The target is the cell division protein ZapE, from Pseudomonadota, possibly just one domain of it: MGNAGRWRWCDLPVPRAVGGIARLSFDELCVAARGAADYLALAQHFHTLFIDNIPRLRTDKRNEAVRFVTLIDALYEHKVKLVASADGEPDALYPAGDGAFEFERTVSRLMEMRAQHYLALPHLGRSD

The starting binder is a nanobody, numbered sequentially along its chain: QVQLQESGGGLVQAGGSLRLTCALSERTLSKYAVGWFRQPPGKEREFVASLNWRSGRTHYTDSVKGRFTISRDNAENTLYLQMNSLKTEDTAVYYCAARKLTEKAGVEGYKYWGQGTQVTVSS

Predicted structure:
Amino acid sequence: MGNAGRWRWCDLPVPRAVGGIARLSFDELCVAARGAADYLALAQHFHTLFIDNIPRLRTDKRNEAVRFVTLIDALYEHKVKLVASADGEPDALYPAGDGAFEFERTVSRLMEMRAQHYLALPHLGRSD
Amino acid sequence: QVQLQESGGGLVQAGGSLRLTCALSERTLSKYAVGWFRQPPGKEREFVASLNWRSGRTHYTDSVKGRFTISRDNAENTLYLQMNSLKTEDTAVYYCAARKLTEKAGVEGYKYWGQGTQVTVSS
Repeated sequence: MGNAGRWRWCDLPVPRAVGGIARLSFDELCVAARGAADYLALAQHFHTLFIDNIPRLRTDKRNEAVRFVTLIDALYEHKVKLVASADGEPDALYPAGDGAFEFERTVSRLMEMRAQHYLALPHLGRSD
Repeated sequence: QVQLQESGGGLVQAGGSLRLTCALSERTLSKYAVGWFRQPPGKEREFVASLNWRSGRTHYTDSVKGRFTISRDNAENTLYLQMNSLKTEDTAVYYCAARKLTEKAGVEGYKYWGQGTQVTVSS
């Protein structure tokens, strides 16, 4: 069970957390106005993150796409294990629009995050 | 550990065409983007075009769009740059380069480079 006094949770509530595992929706993470500090806090405190309902983003969803890129960068850099439900494979999530070229790195990171070698890495986070 | 070797450079009249070839030693290119950079005389190395080997997507700098085409031969692990309607400002040393798709797309993300091939466009 998570404890509010154990990690920084500023303006990002994490209502579904058990131990080092947290669960949030795409809307809570990327539609809401979140920033890099929120994603860094998640990546540092949780070794496993469940993300529900990742959509295919239309071309007019650049802000959500940028936030998702920032989130995945934080998770990848801290070796967080990701369990996600999504409307498609990583390469279908934001294939066109402003920032789609930059999104290709996020696609590749998501694909690596499924690989055995990534799943075997220790989390680079904070101890409680 | 990707090794790259360019060929096909030379001297050409303005309005002419050249095809550059880059042979790649890596057997599994699906984790890479491969591209062309150029260094004009007295200038810094600049991006020309790239191809994401996994998706097949291509990107071009504005000054070459419609004139240059990047393509590949998957079976031969070979990247091409077809350069048409060449201009004197296209004169440069052209480099083939590779980056892992998990790296940023800027020049700093490209860790593997060929030795370059000279393209000279005369008026």

The site is a mostly helical patch of ZapE. From the nanobody's CDR2 loop, Asn52, Arg54, Arg57 and His59 reach the target's Pro95, Phe101, Glu104, Ser108 and Met111. From CDR3, Thr102 and Ala105 meet the target's Phe101, Ser108 and Arg109. Every structure and binding outcome here is computed, not measured. Mutations are always in the nanobody, and each variant is compared with the current lead, initially the starting design.

We begin with Asn52→His, replacing a side chain that hydrogen-bonds to ZapE's Glu104. What this produces is weaker predicted binding. The variant has no reliable placement on the target, so we cannot read its contacts. Perhaps the ring, among these neighbors, cannot reproduce the amide's bond.

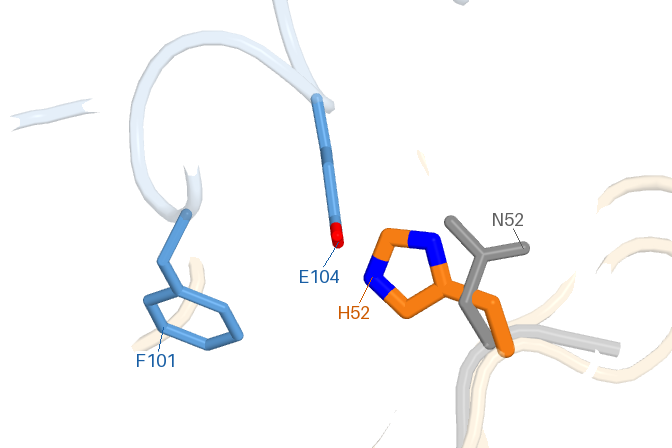
Asn52→His overlaid on the lead's pose, with the old side chain in gray, the new one in orange and ZapE's Phe101 and Glu104 in blue. Throughout, dashed lines are the polar contacts of just the one model drawn; the text goes by what most predictions agree on, which may be fewer bonds.

Thr102→Ser alters a residue that rests against ZapE's Ser108 and Arg109 and bonds to the latter through its backbone. Taken alone, this variant may well bind less tightly than the lead, according to the prediction. Its pose is uncertain. Serine keeps the hydroxyl but lacks the methyl, suggesting that the branched shape matters.

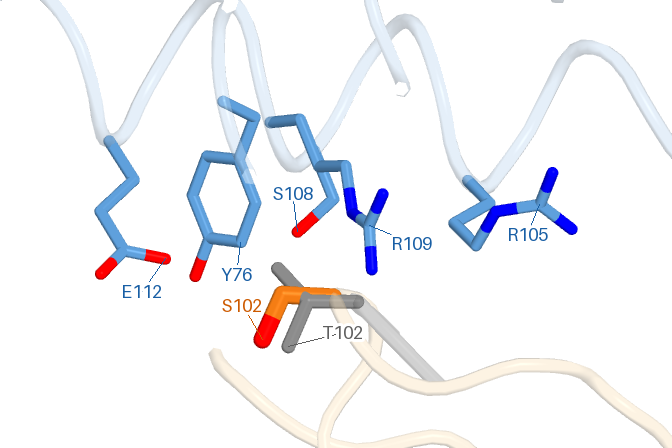
Thr102→Ser beside ZapE's Tyr76, Ser108 and Arg109.

Next come Arg54→Ile, Arg57→Val, Leu101→Val and Lys104→Arg together. Arg54 touches ZapE's Met111 and hydrogen-bonds to its Ser108, while Arg57 holds the target's Pro95 and forms a salt bridge with its Glu104. Leu101 and Lys104 only graze the surface. Against the lead, the computed result is worse, with no settled pose. Losing the arginines' polar bonds is a plausible cause, though no single mutation can be blamed.

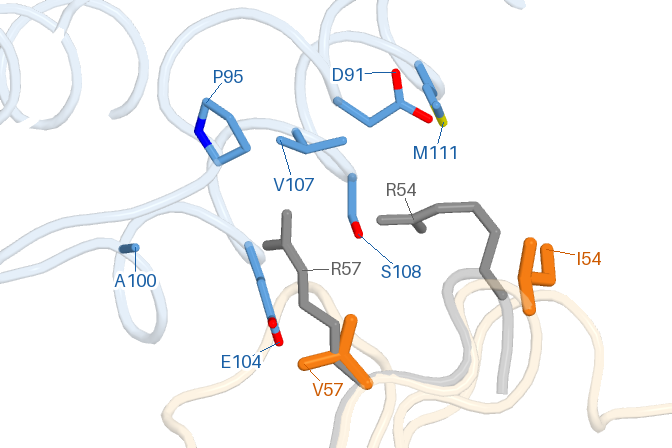
Arg54→Ile and Arg57→Val overlaid on the lead's pose, near ZapE's Pro95, Glu104, Ser108 and Met111.

Asn52→Thr revisits the hydrogen bond to ZapE's Glu104. The prediction flags it as probably looser than the lead. No dependable complex emerges, and threonine's shorter reach may leave the glutamate without this partner.

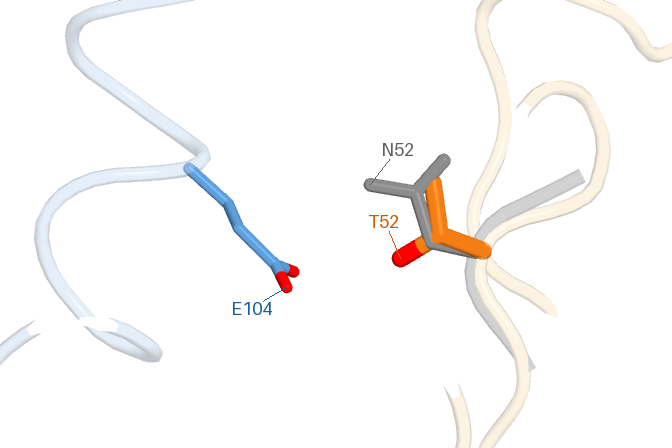
Asn52→Thr overlaid on the lead's pose, beside ZapE's Glu104.

Arg54→Met swaps the residue touching ZapE's Ser108 and Met111 for a long, uncharged one. Predicted binding goes down, and the placement is unclear. A flexible, oily chain is apparently no substitute for arginine here.

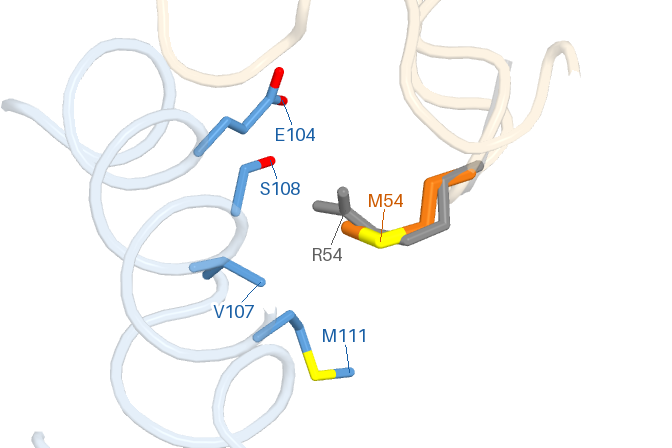
Arg54→Met with ZapE's Ser108 and Met111.

Leu101→Ala trims a side chain that skims ZapE's Glu104, Arg105 and Ser108. Applied to the lead, it favors binding in the model and is carried forward. Alanine just brushes the target's Arg105 and Ser108, and the nanobody's Arg54 loses its bond to Ser108. These contacts do not explain the gain, although less bulk might let the loop settle more comfortably.

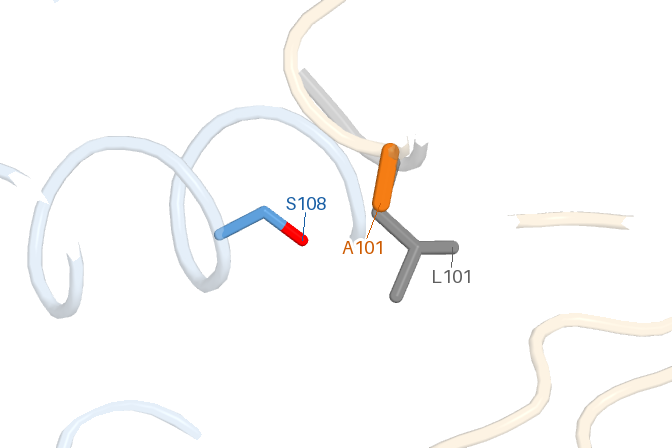
Leu101→Ala next to ZapE's Ser108.

Ser50→Asn enlarges a residue in faint contact with ZapE's Phe101. The result is weaker predicted binding, without a trustworthy pose. There may be little room for a larger polar group beside that aromatic ring.

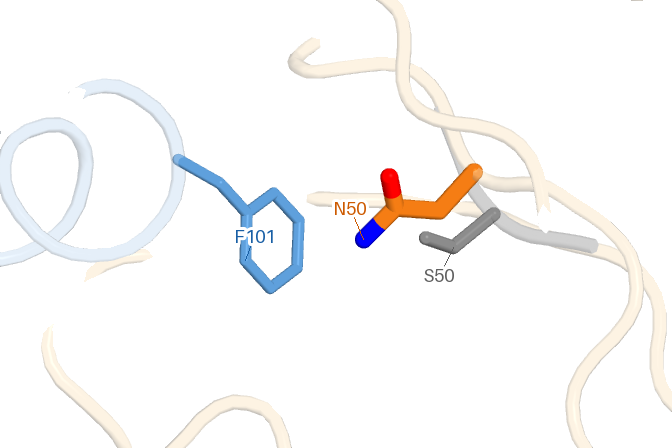
Ser50→Asn beside ZapE's Phe101.

Arg57→His changes a residue that now bonds to the backbone of ZapE's Pro95 and leans on its Glu104. On its own, this variant is expected to bind about as tightly as the lead, which stays in place. Histidine lies against that glutamate and hydrogen-bonds to it, so one polar contact seems to compensate for another.

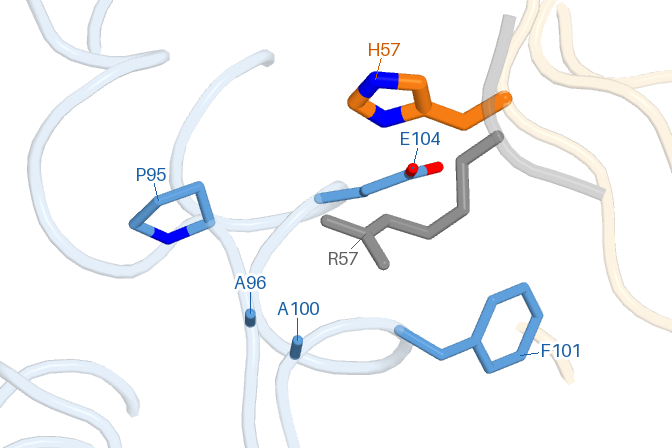
Arg57→His with ZapE's Pro95 and Glu104.

Asn52→Val, Arg54→Lys and Thr102→Ile arrive together. In the current lead, Asn52 only grazes ZapE's Glu104 and Ser108, Arg54 forms a salt bridge with its Asp91, and Thr102 still sits against its Ser108 and Arg109. The computed comparison comes out far worse, and the binder finds no convincing position. Lysine preserves the charge, so altered shape at any of these sites could be responsible.

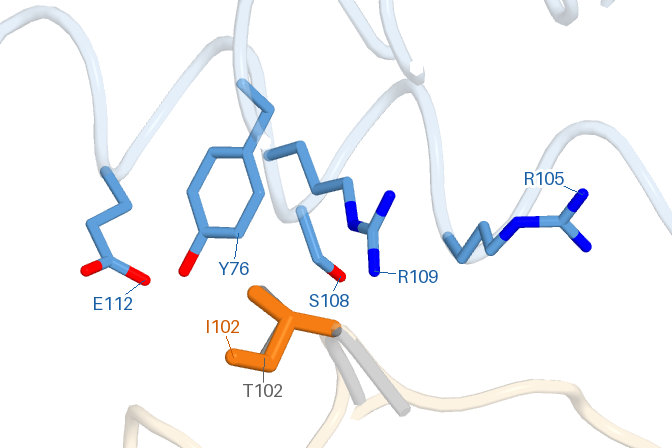
Thr102→Ile beside ZapE's Tyr76, Ser108 and Arg109.

Another variant combines Asn52→Ser, Arg54→Val and Lys104→Tyr. It changes the lightly engaged Asn52, the arginine paired with ZapE's Asp91, and a lysine lying along the target's Arg105. This one is flagged as probably much looser than the lead in the prediction. Its pose is unresolved. The salt bridge may go without compensation, but the effects cannot be separated.

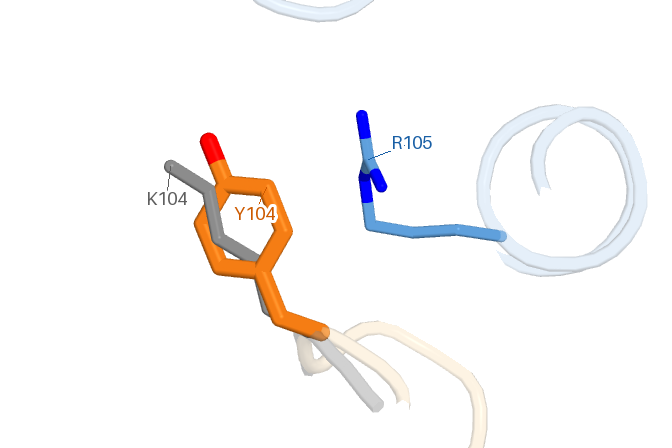
Lys104→Tyr next to ZapE's Arg105.

Asn52→His, Arg54→Pro and Thr102→Val again change the light contact with ZapE's Glu104, the bridge to its Asp91 and the fit against its Ser108 and Arg109. Predicted binding goes up, and this becomes the lead.

His52 now nestles against the target's Glu104 and Val107, hydrogen-bonding to the Glu104 backbone and to Ser108. Pro54 meets ZapE's Met111. Val102, shaped like threonine but nonpolar, keeps the old contacts and adds the target's Tyr76. Elsewhere, the nanobody's Arg57 gains bonds to the backbone of ZapE's Tyr94 and Ala100, and its Arg99 forms a salt bridge with ZapE's Glu104. Since Asn52→His lost ground alone in the starting design, its value seems to depend on its surroundings, perhaps a loop shaped by proline. The credit belongs to the set.

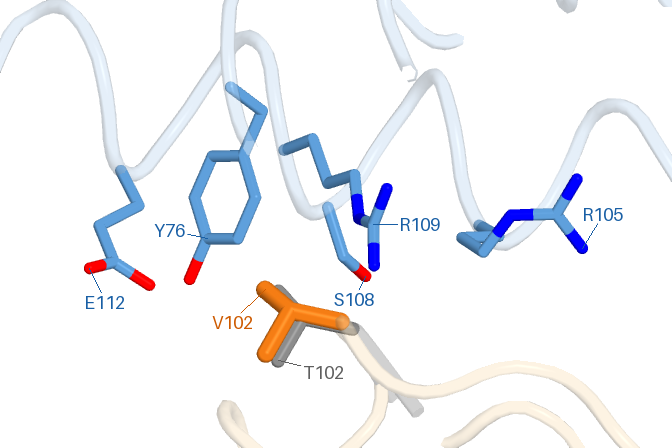
Thr102→Val among ZapE's Tyr76, Ser108 and Arg109.

Pro54→Tyr puts a large aromatic group where proline touches ZapE's Met111. Applied to the new lead, it strongly disfavors modelled binding and leaves the pose in doubt. Tyrosine could crowd the helix, and it also removes proline's restraint on the loop.

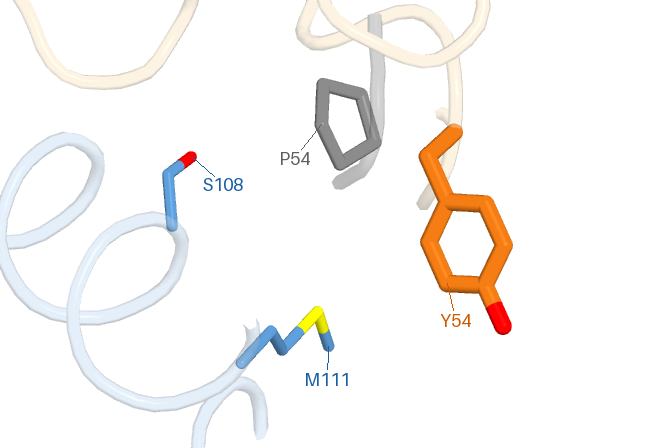
Pro54→Tyr with ZapE's Ser108 and Met111.

Ser55→Glu changes a residue just within reach of ZapE's Asp91. What it produces is much weaker predicted binding, with no credible placement. Repulsion between the negative charges is a likely reason.

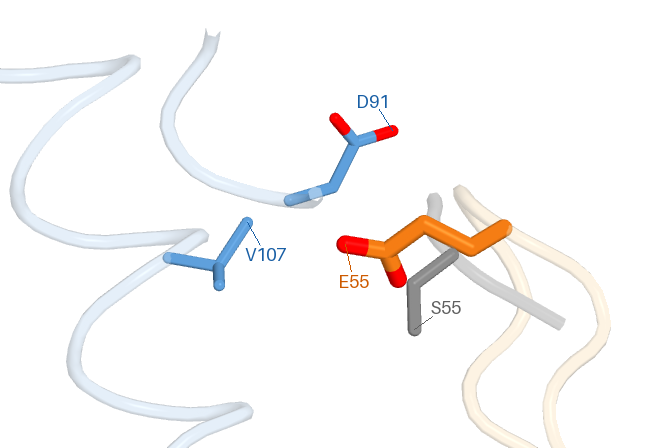
Ser55→Glu near ZapE's Asp91 and Val107.

His52→Ser, Glu103→Ala and Lys104→Pro follow. His52 engages ZapE's Glu104, Val107 and Ser108, while Glu103 brushes its Arg105 and Lys104 rests on that arginine. Taken together, they are predicted to bind far less tightly than the lead. The complex is poorly defined. Serine probably cannot span histidine's contacts, and proline may distort CDR3.

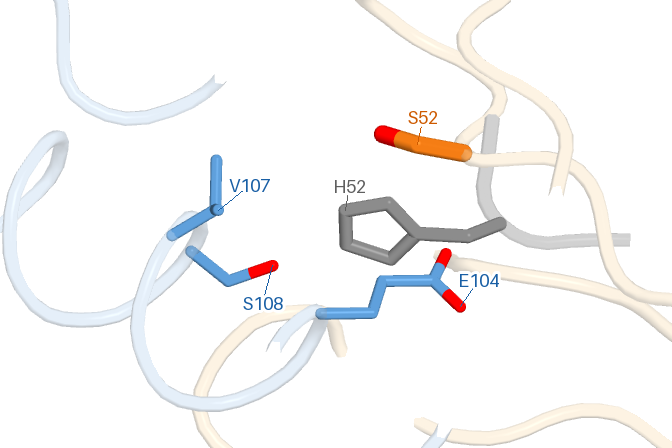
His52→Ser beside ZapE's Glu104, Val107 and Ser108.

Now Arg57→His joins Glu103→Asp, Lys104→Tyr and Gly109→Ser. Arg57 bonds to the backbone of ZapE's Asp91, Tyr94 and Ala100 and touches its Pro95, Phe103 and Glu104. Glu103 and Lys104 adjoin the target's Arg105, and Gly109 has no lasting contact. Against the lead, the computed result is better, and the whole set is carried forward.

Tyr104 stays against ZapE's Arg105 while its hydroxyl reaches the target's Asp73 and Glu77 for hydrogen bonds. His57 sits against ZapE's Pro95 and Glu104 without arginine's backbone bonds, and the nanobody's Arg99 loses its salt bridge. Asp103 remains peripheral, and Ser109 makes no steady contact. Tyrosine's new bonds are an attractive explanation, but it was never tested alone and also appeared in an earlier losing combination.

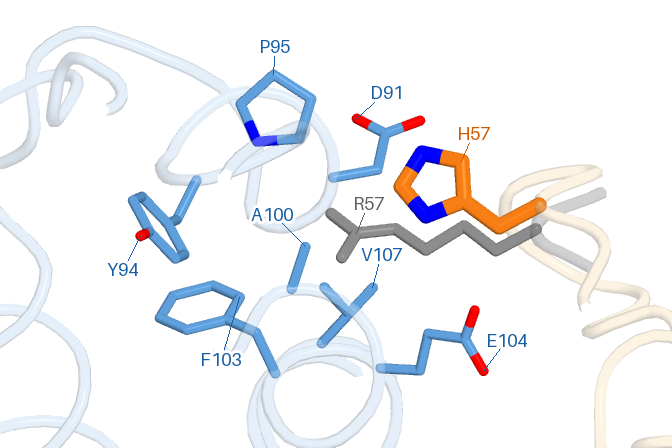
Arg57→His with ZapE's Asp91, Tyr94, Pro95, Ala100 and Glu104.

Ser50→Arg, Ala101→Gly and Tyr104→Pro come next. Ser50 grazes ZapE's Phe101, Ala101 grazes its Arg105 and Ser108, and Tyr104 bonds to its Asp73 and Glu77. The prediction flags this variant as probably far looser than the lead, with no firm pose. Proline cannot supply tyrosine's bonds, arginine may be too bulky and glycine may slacken the loop, so any of them could contribute.

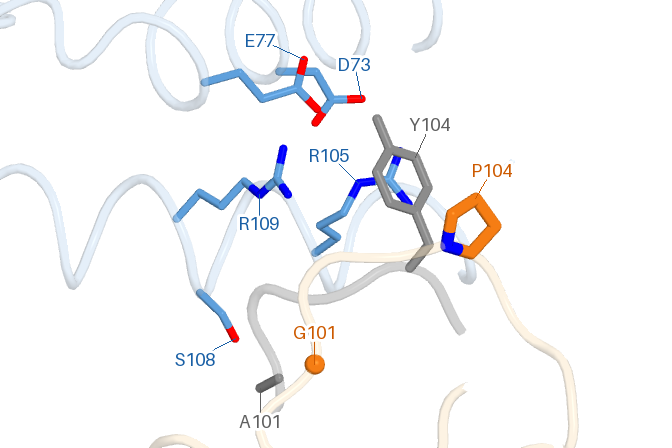
Tyr104→Pro and Ala101→Gly overlaid on the lead's pose, near ZapE's Asp73, Glu77, Arg105 and Ser108.

His52→Arg, Val102→Leu and Asp103→Gln each lengthen a side chain. His52 fits against ZapE's Glu104, Val107 and Ser108, Val102 against its Tyr76, Ser108 and Arg109, and Asp103 just reaches its Arg105. Predicted binding goes down sharply, and the placement becomes unreliable. Overfilling the close contacts at binder positions 52 and 102 is one possible cause.

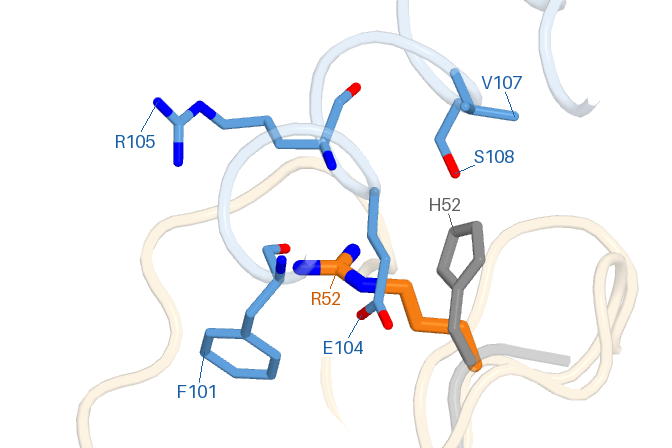
His52→Arg overlaid on the lead's pose, beside ZapE's Glu104, Val107 and Ser108.

The best design overall carries Asn52→His, Arg54→Pro, Arg57→His, Leu101→Ala, Thr102→Val, Glu103→Asp, Lys104→Tyr and Gly109→Ser. It is predicted to bind far better than the start, with a confidently modelled interface.

Its sequence is: QVQLQESGGGLVQAGGSLRLTCALSERTLSKYAVGWFRQPPGKEREFVASLHWPSGHTHYTDSVKGRFTISRDNAENTLYLQMNSLKTEDTAVYYCAARKAVDYAGVESYKYWGQGTQVTVSS

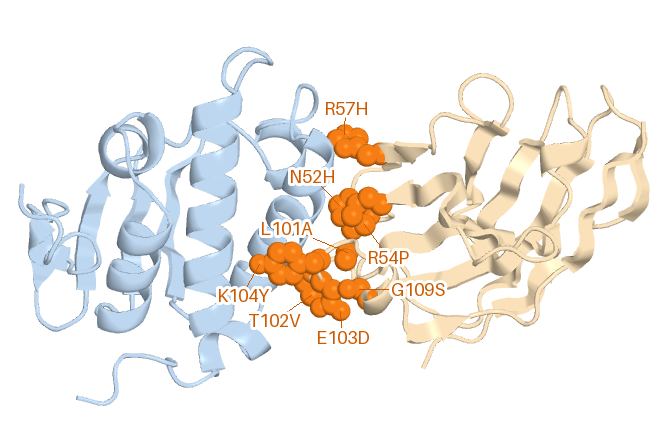
The final complex, with ZapE in pale blue, the nanobody in pale orange and side chains that differ from the start as orange spheres.

So what does ZapE want? In CDR2, the predictions favor His52 hydrogen-bonding at the target's Glu104 and Ser108, accompanied by a compact Pro54 against its Met111. Binder position 57 accepts histidine or arginine near ZapE's Pro95 and Glu104. The nanobody's His59 also bonds to that glutamate and, with its Ala105, covers the target's Phe101. In CDR3, the predictions favor a small alanine at 101, a branched valine at 102 against ZapE's Tyr76, Ser108 and Arg109, and a tyrosine at 104 that lies along the target's Arg105 and reaches its Asp73 and Glu77. Several of these preferences emerged only in combination and are best kept together.

The predictions disfavor a larger residue at binder position 50, methionine or tyrosine at 54, an acid at 55 near ZapE's Asp91, and serine at 102. Isoleucine or leucine at 102 and proline at 104 also deserve caution, though they appeared only alongside other mutations.